# Fitting a helical minibinder to nicotinamide-nucleotide amidase

How can a small helical protein hold on to a surface that mixes exposed hydrocarbon, charged side chains and bare backbone? Nonpolar groups benefit from being covered, while polar groups need new partners when they lose their water. That was the problem this site on nicotinamide-nucleotide amidase posed for a 68-residue minibinder.

The target sequence: MTDFDARSTELVQRIAAALAAKSARLAVAESCTGGWIAKALTDQPGSSAWFGYGFVTYSDEAKQALLGVSAETLAVRGAVSTDVAEQMATGARLASAAEIAVAVTGIAGPGGGTADKPVGTVCFAWAGPGVQLISQVQRFSGDRDAVRRQGVIAALEGVLVQLTAP

The starting binder: SDLEGMSKLQLILLIWDLFRILFKAGVKNASDPRLYREIYRHLRRMSAEEIAEVAREVERIVEERLSQ

A model of the two together, with the target as the first chain:
């Protein structure tokens, strides 16, 4: 079992327990991770009790159509931005009626980077519980697969932080 | 509740949470994707001030419902 598999499993077990304690549900909005967060969550037996919606919005059009991300924000800030991540997480939260949502949008590579947003740039947002709305940017190293794996772990870590915050 | 200092997206989250309180009290389930898309589309075109006024009105309605 890889370090990623072990860490992912541990995080999901703790998330499942925290969601159960709050009678809460989690939704995900994924771009660069391609559905991997939803896969990690659903690897946990019984996950249908707390996970019902995963949105893979791999195109700007999908972000707009499924999650209500604004065309203006995409044009002005780009898809890989905390502004878009926040809108993705908010949209996922509302569309699913979940108590918390996480969004991930980034540049896994090997192409697609710019000077301002190099390959490895991944933006996150967590919407909930309640009116909590947190976002961040990370710069991950490694190849396409490594960036995506780190994105999955960071997304899950942030969910747990939001669920266990005082 | 102090709505000043909340971002536009935070106000939208608040409105949705308040709607869910009303829906648990016997109104239709707010998780309908068609309802969500219509409401979110309208809210995101509003100013933060306009959204805050909607949030205040929904809070008032929720308080009235819960006191009955």
């Amino acid at each position: 079992m890889t370090d990623f598999d072990a860490r992912s499993t541990e995080l999901v077990q703790r998330i499942a327990a925290a969601l159960a304690a709050k009678s809460a549900r989690l939704a995900v909005a994924e771009s660069c991770t391609g559905g991997w967060i939803a896969k990690a969550l659903t690897d946990q037996p019984g996950s249908s009790a707390w996970f019902g919606y995963g949105f893979v919005t791999y195109s700007d059009e999908a972000k707009q159509a499924l999650l209500g991300v604004s065309a203006e924000t995409l044009a002005v800030r780009g898809a890989v931005s905390t502004d878009v991540a926040e809108q993705m997480a908010t949209g996922a939260r509302l569309a699913s009626a979940a108590e918390i949502a996480v969004a991930v949008t980034g540049i896994a590579g090997p192409g697609g980077g710019t000077a301002d947003k190099p390959v490895g740039t991944v933006c996150f947002a967590w919407a909930g519980p309640g009116v909590q709305l947190i976002s961040q940017v990370q710069r991950f190293s490694g190849d396409r697969d490594a960036v995506r794996r780190q994105g999955v772990i960071a997304a899950l870590e942030g969910v747990l932080v939001q669920l266990t915050a005082p | 509740s102090d709505l000043e200092g909340m971002s536009k997206l935070q106000l939208i989250l608040l409105i949705w949470d308040l709607f869910r309180i009303l829906f648990k009290a016997g109104v239709k389930n707010a998780s309908d994707p068609r309802l969500y898309r219509e409401i979110y589309r309208h809210l995101r075109r509003m100013s933060a001030e306009e959204i805050a006024e909607v949030a205040r009105e929904v809070e008032r309605i929720v308080e009235e419902r819960l006191s009955q």

At the outset, the binder's first helix lay across target T90, L94, V131 and L133, and its D17 formed a salt bridge with target R93. The second helix reached from target L94 and A95 to the loop at G68. All structures and binding effects here were computed, and none has been checked by experiment.

## Round 1: K24R

We began on the binder's first helix, where K24, with no stable partner on the target, became arginine. The variant scored about level with the start and was not kept. Arginine found no lasting contact either, which probably explains why exchanging these positive side chains mattered so little.

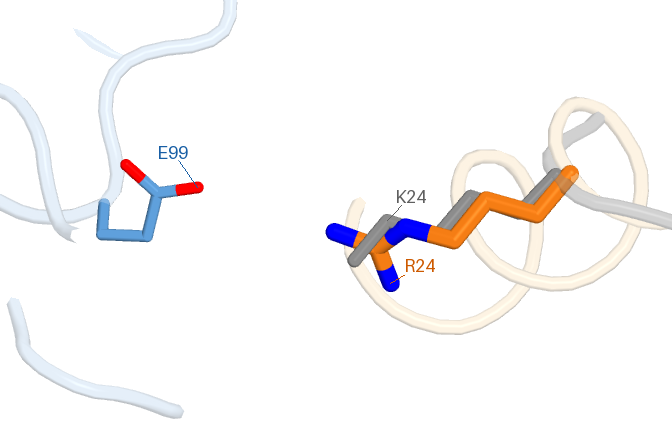
Binder mutation K24R near target E99, with the old side chain in gray, the new one in orange and the target's residues in blue. Here and below, any dashes link polar atoms that lie close in one sampled model; the description keeps to bonds found in a majority of the models.

## Round 2: R37F+Y40R+R44S

On the second helix, binder R37 had grazed target A65, Y40 had rested on target G68 and L94, and R44 had hydrogen-bonded to the G68 backbone. With all three replaced, the design was predicted to bind far more weakly and was dropped. It could not be placed reliably on the target, so we had no new contacts to read and could blame no single mutation.

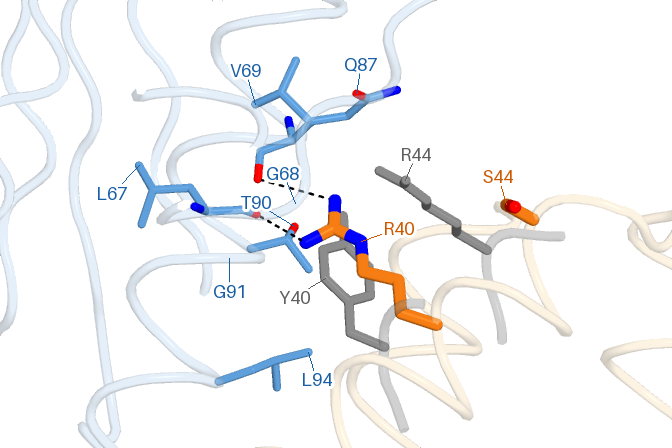
Binder mutations Y40R+R44S among target G68, Q87, T90 and L94.

## Round 3: Y40F

Next, binder Y40, lying against target G68 and L94, lost only its hydroxyl. This scored above the start and became the best design so far. The ring still packed on target L94. A hydroxyl is costly to bury without a partner, so a plain hydrocarbon ring may have suited this spot better.

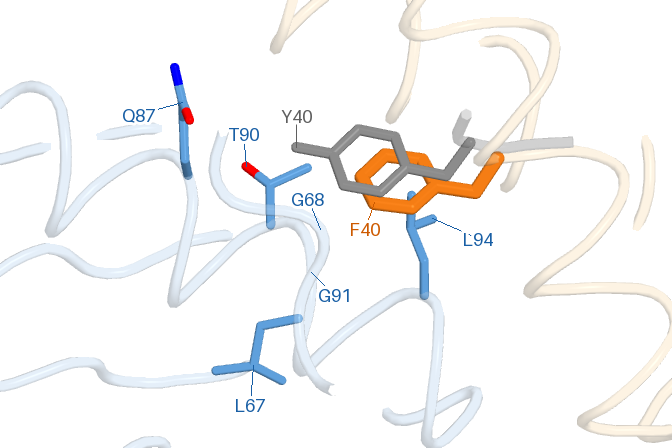
Binder mutation Y40F with target L67, G68, G91 and L94.

## Round 4: L13Y+R20Q+F40N

Binder L13 had packed against target T90, R93 and V131. Binder R20 had paired with target E99 while close to the like-charged target R25, and F40 had covered target L94. The combination scored far below the best design so far and was discarded. No dependable binding arrangement emerged. Crowding by tyrosine or loss of the ring at 40 could have contributed, but the effects could not be separated.

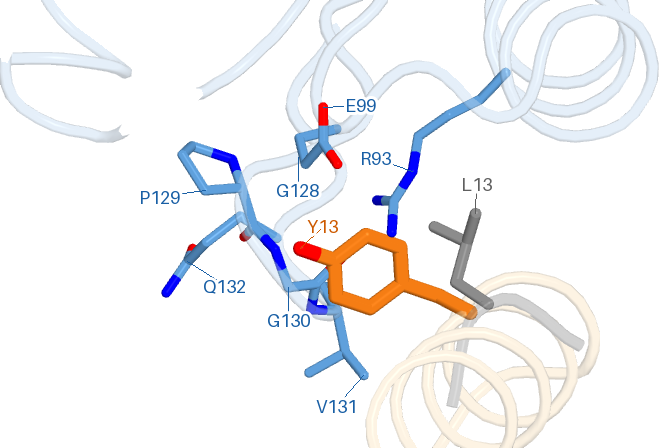
Binder mutation L13Y, overlaid on the earlier design's pose, near target R93, G130 and V131.

## Round 5: Y36G

Binder Y36 had originally touched target L94 and A95, but by now held no consistent contact. With glycine there, the design was predicted to bind more tightly, and the mutation stayed. G36 only brushed those residues, while binder P33 gained packing on target Y53 and A95, and binder R20 hydrogen-bonded to the backbone of target A97. Removing an idle, bulky ring may have let its neighbors settle closer.

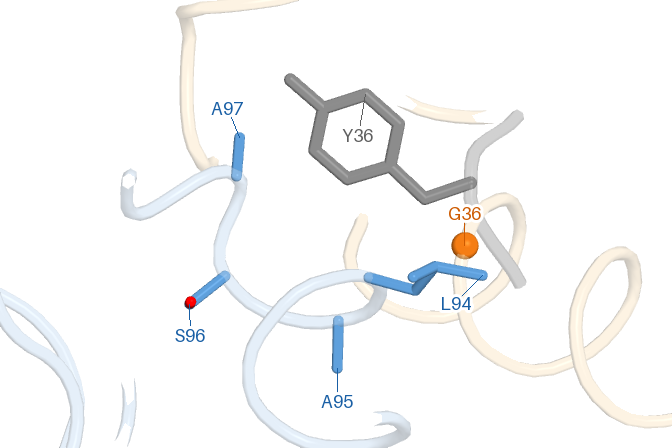
Binder mutation Y36G opposite target L94 through A97.

## Round 6: S31G+R41V

Binder S31, in a loop, had skimmed target Y53, and R41, on the second helix, had hydrogen-bonded to the backbone of target Q64 and A65. The pair scored far above the best design so far, and both were carried forward.

V41 packed on target G68, while G31 had no regular partner. Binder R37 took up a bond to the target Q64 backbone, P33 exchanged target Y53 for A97, and R20 lost its bonds to target A97 and E99. The binder seems to have reseated, though neither mutation could be credited alone.

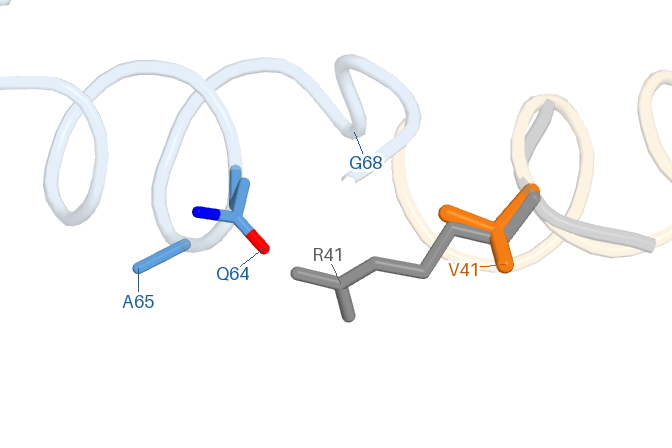
Binder mutation R41V beside target Q64, A65 and G68.

## Round 7: Q10F

Binder Q10, on the first helix, had hydrogen-bonded to the backbone of target V131 and packed on L133. The phenylalanine variant was predicted to bind much more weakly and was set aside. Its ring hardly reached V131, and binder M6 also lost hold of that residue. The likely lesson was that extra hydrocarbon could not replace an amide's bond to exposed backbone.

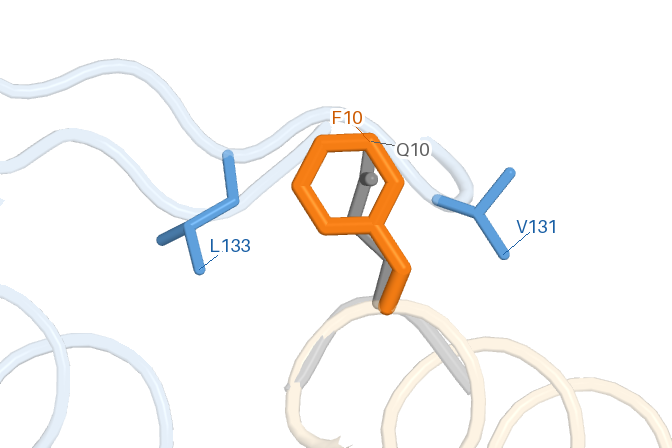
Binder mutation Q10F next to target V131 and L133.

## Round 8: F40I

By this stage binder F40 touched target L67, G68, Q87, T90, G91 and L94. Isoleucine in its place scored far below the best design so far, so F40 remained. I40 reached only target L94, and binder R37 lost its backbone bonds to target Q64 and A65. Glycines leave backbone accessible, and a broad, flat ring probably covered it as a shorter, branched side chain could not.

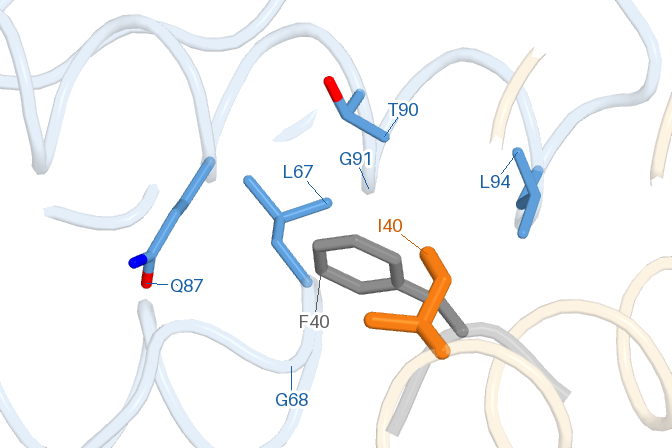
Binder mutation F40I among target G68, T90, G91 and L94.

## Round 9: K24R

The lysine-to-arginine exchange returned, with binder K24 now lightly touching target E99. Predicted binding was essentially unchanged, and lysine stayed. R24 again lacked a persistent contact, so it apparently had little to add.

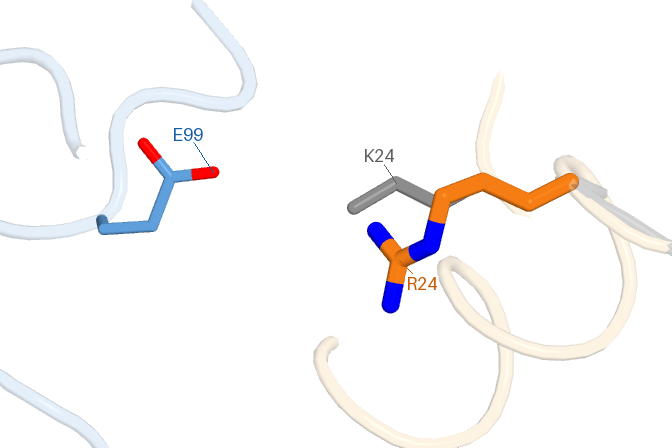
Binder mutation K24R shown with target E99.

## Round 10: L14Q

Binder L14, leaning from the first helix onto target V131, became polar glutamine. The two designs scored about the same, and leucine was retained. Glutamine also packed on V131, suggesting that this contact did not require a strictly nonpolar side chain.

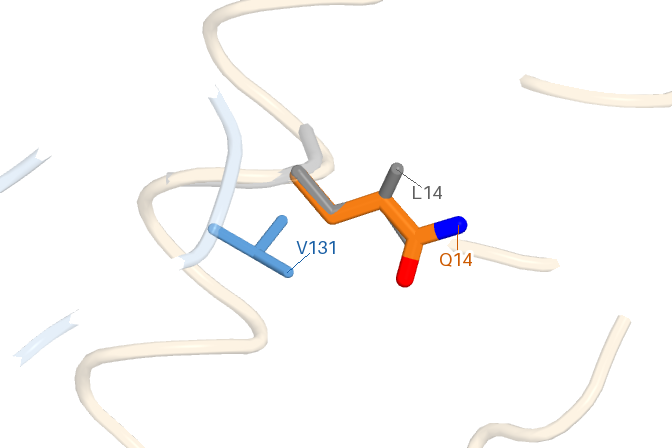
Binder mutation L14Q alongside target V131.

## Round 11: G5S+G36Y+R44P

Binder G5 sat in a loop without a regular target partner, and G36 brushed target L94 and A95. Binder R44 bonded to the backbone of target G68 and packed on target S70 and Q87. Together, the mutations gave a design predicted to bind far more weakly, and none was kept.

None of the new residues held a stable contact. Proline removed arginine's hydrogen bond and may have distorted the helix, while tyrosine reversed the favorable change of round 5. Either or both could have been costly.

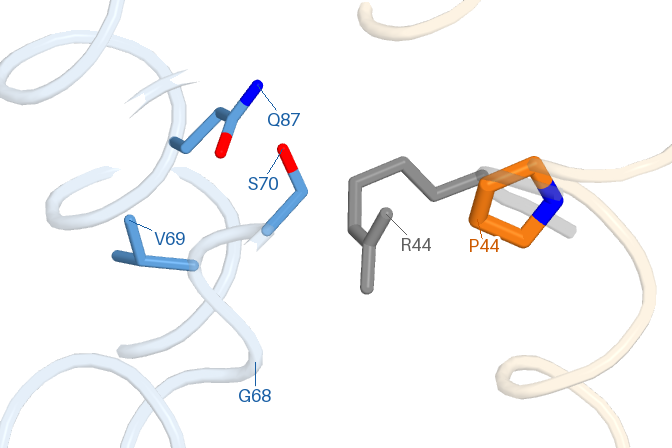
Binder mutation R44P near target G68, S70 and Q87.

## Round 12: L13V

Binder L13, nestled among target T90, R93, A127 and V131, was shortened to valine. This scored below the best design so far and went no further. Valine made only glancing contacts with target T90, R93, G130 and V131, so it was probably too short to fill the space.

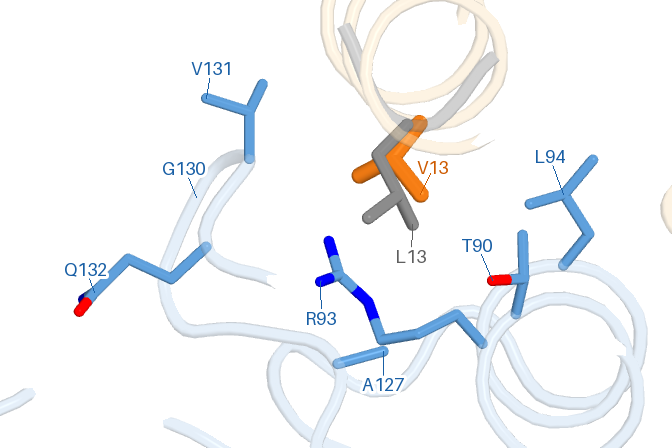
Binder mutation L13V amid target T90, R93, A127 and V131.

## Round 13: L9I

What about changing shape at constant size? Binder L9, packed on target E86, Q87, T90 and L133, became isoleucine. The isomer was predicted to bind more weakly and was not adopted. It no longer touched target Q87, while binder I12 lost target L94 and binder F40 lost target L67. Branching nearer the backbone may have disturbed how the helices sat.

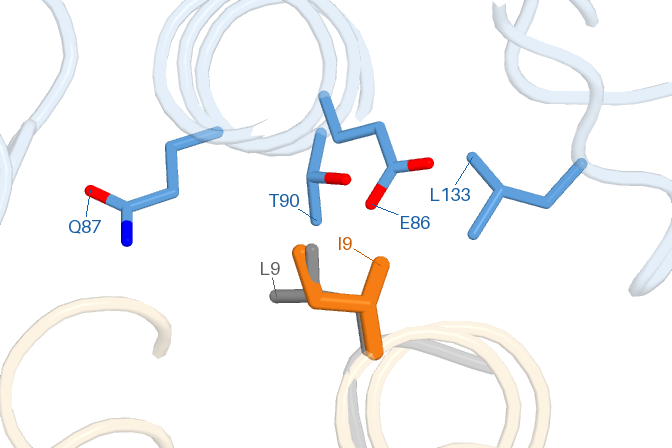
Binder mutation L9I facing target E86, Q87, T90 and L133.

## Round 14: R44S

This time binder R44, with its backbone bond to target G68 and its packing on target S70 and Q87, was changed alone. Serine scored far below arginine, which stayed. S44 made no lasting contact, and binder R37 lost its bond to target Q64 and its packing on A65. Serine can donate a hydrogen bond, but presumably lacked the reach.

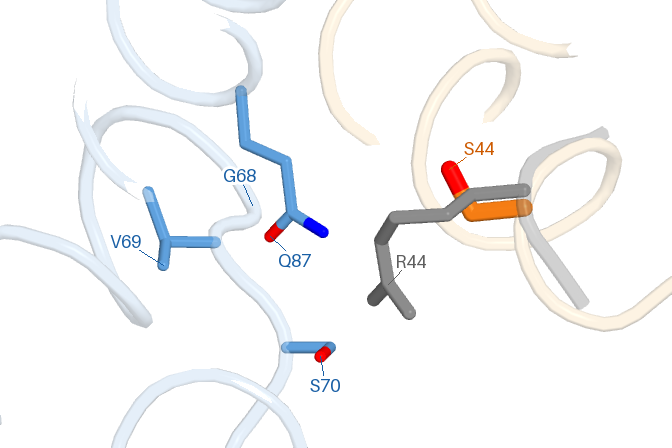
Binder mutation R44S beside target G68, V69, S70 and Q87.

## Round 15: R37K

Binder R37 had hydrogen-bonded to the backbone of target Q64 and A65 and packed on A65 and L66. Lysine left predicted binding about where it was and was not carried forward. It packed on target L67 and G68 instead, perhaps compensating for the missing bonds.

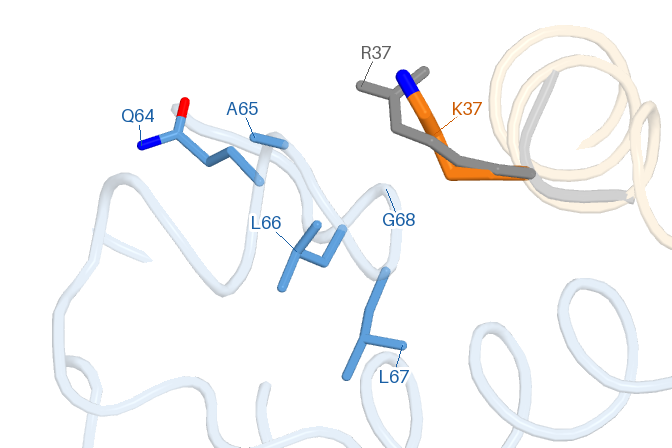
Binder mutation R37K along target Q64 through G68.

## Round 16: W16A+R20A+K24R

On the first helix, binder W16 had covered target L94 and A97, R20 had touched target A97 near the positive target R25, and K24 had grazed target E99. The triple mutant was predicted to bind more tightly and became the best design so far.

A16 packed on target R93 and L94, A20 met target E99, and R24 now hydrogen-bonded to the backbone of target S23. Binder I12, L13 and F23 gained packing, although some was lost elsewhere. Less bulk and less repulsion may have let the helix approach, giving R24 a partner it had lacked on its own, but individual contributions remained unresolved.

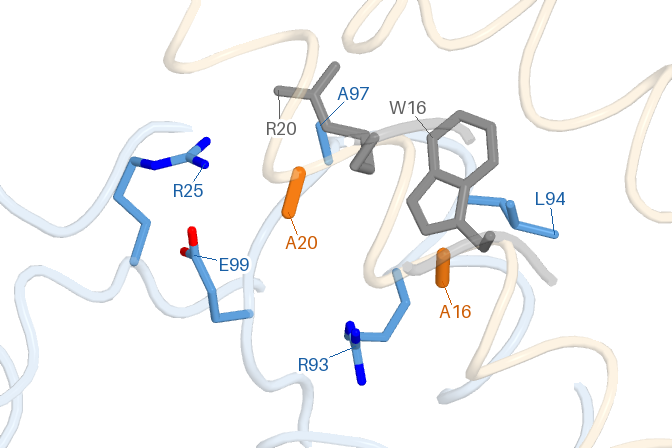
Binder mutations W16A+R20A across from target R25, R93, L94, A97 and E99.

## What this target wants from a binder

The overall best design carried W16A+R20A+K24R+S31G+Y36G+Y40F+R41V. It was predicted to bind far more tightly than the start, with a confidently modeled interface.

Its sequence: SDLEGMSKLQLILLIADLFAILFRAGVKNAGDPRLGREIFVHLRRMSAEEIAEVAREVERIVEERLSQ

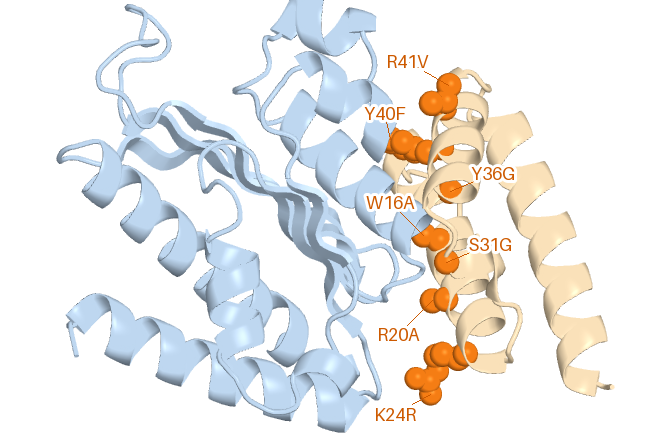
The final complex, with the target pale blue, the binder pale orange and side chains that differ from the start as orange spheres.

The predictions favored a closely fitted nonpolar center: binder leucines at 9 and 13 around target T90 and L133, and phenylalanine at 40 over target G68, G91 and L94. Around it, they favored polar side chains able to reach backbone, with binder Q10 bonding to target V131 and binder R44 to target G68. The salt bridge from binder D17 to target R93 persisted, though it was never tested.

Small residues were favored nearby: glycine at binder position 36 and, only as parts of combinations, alanines at 16 and 20, glycine at 31 and valine at 41. Position 14 tolerated glutamine and 37 tolerated lysine, while arginine at 24 made no clear difference alone.

The models argued against branching next to the backbone at binder positions 9, 13 and 40, against tyrosine at 36 or 40, and against giving up the backbone hydrogen bonds made from 10 and 44.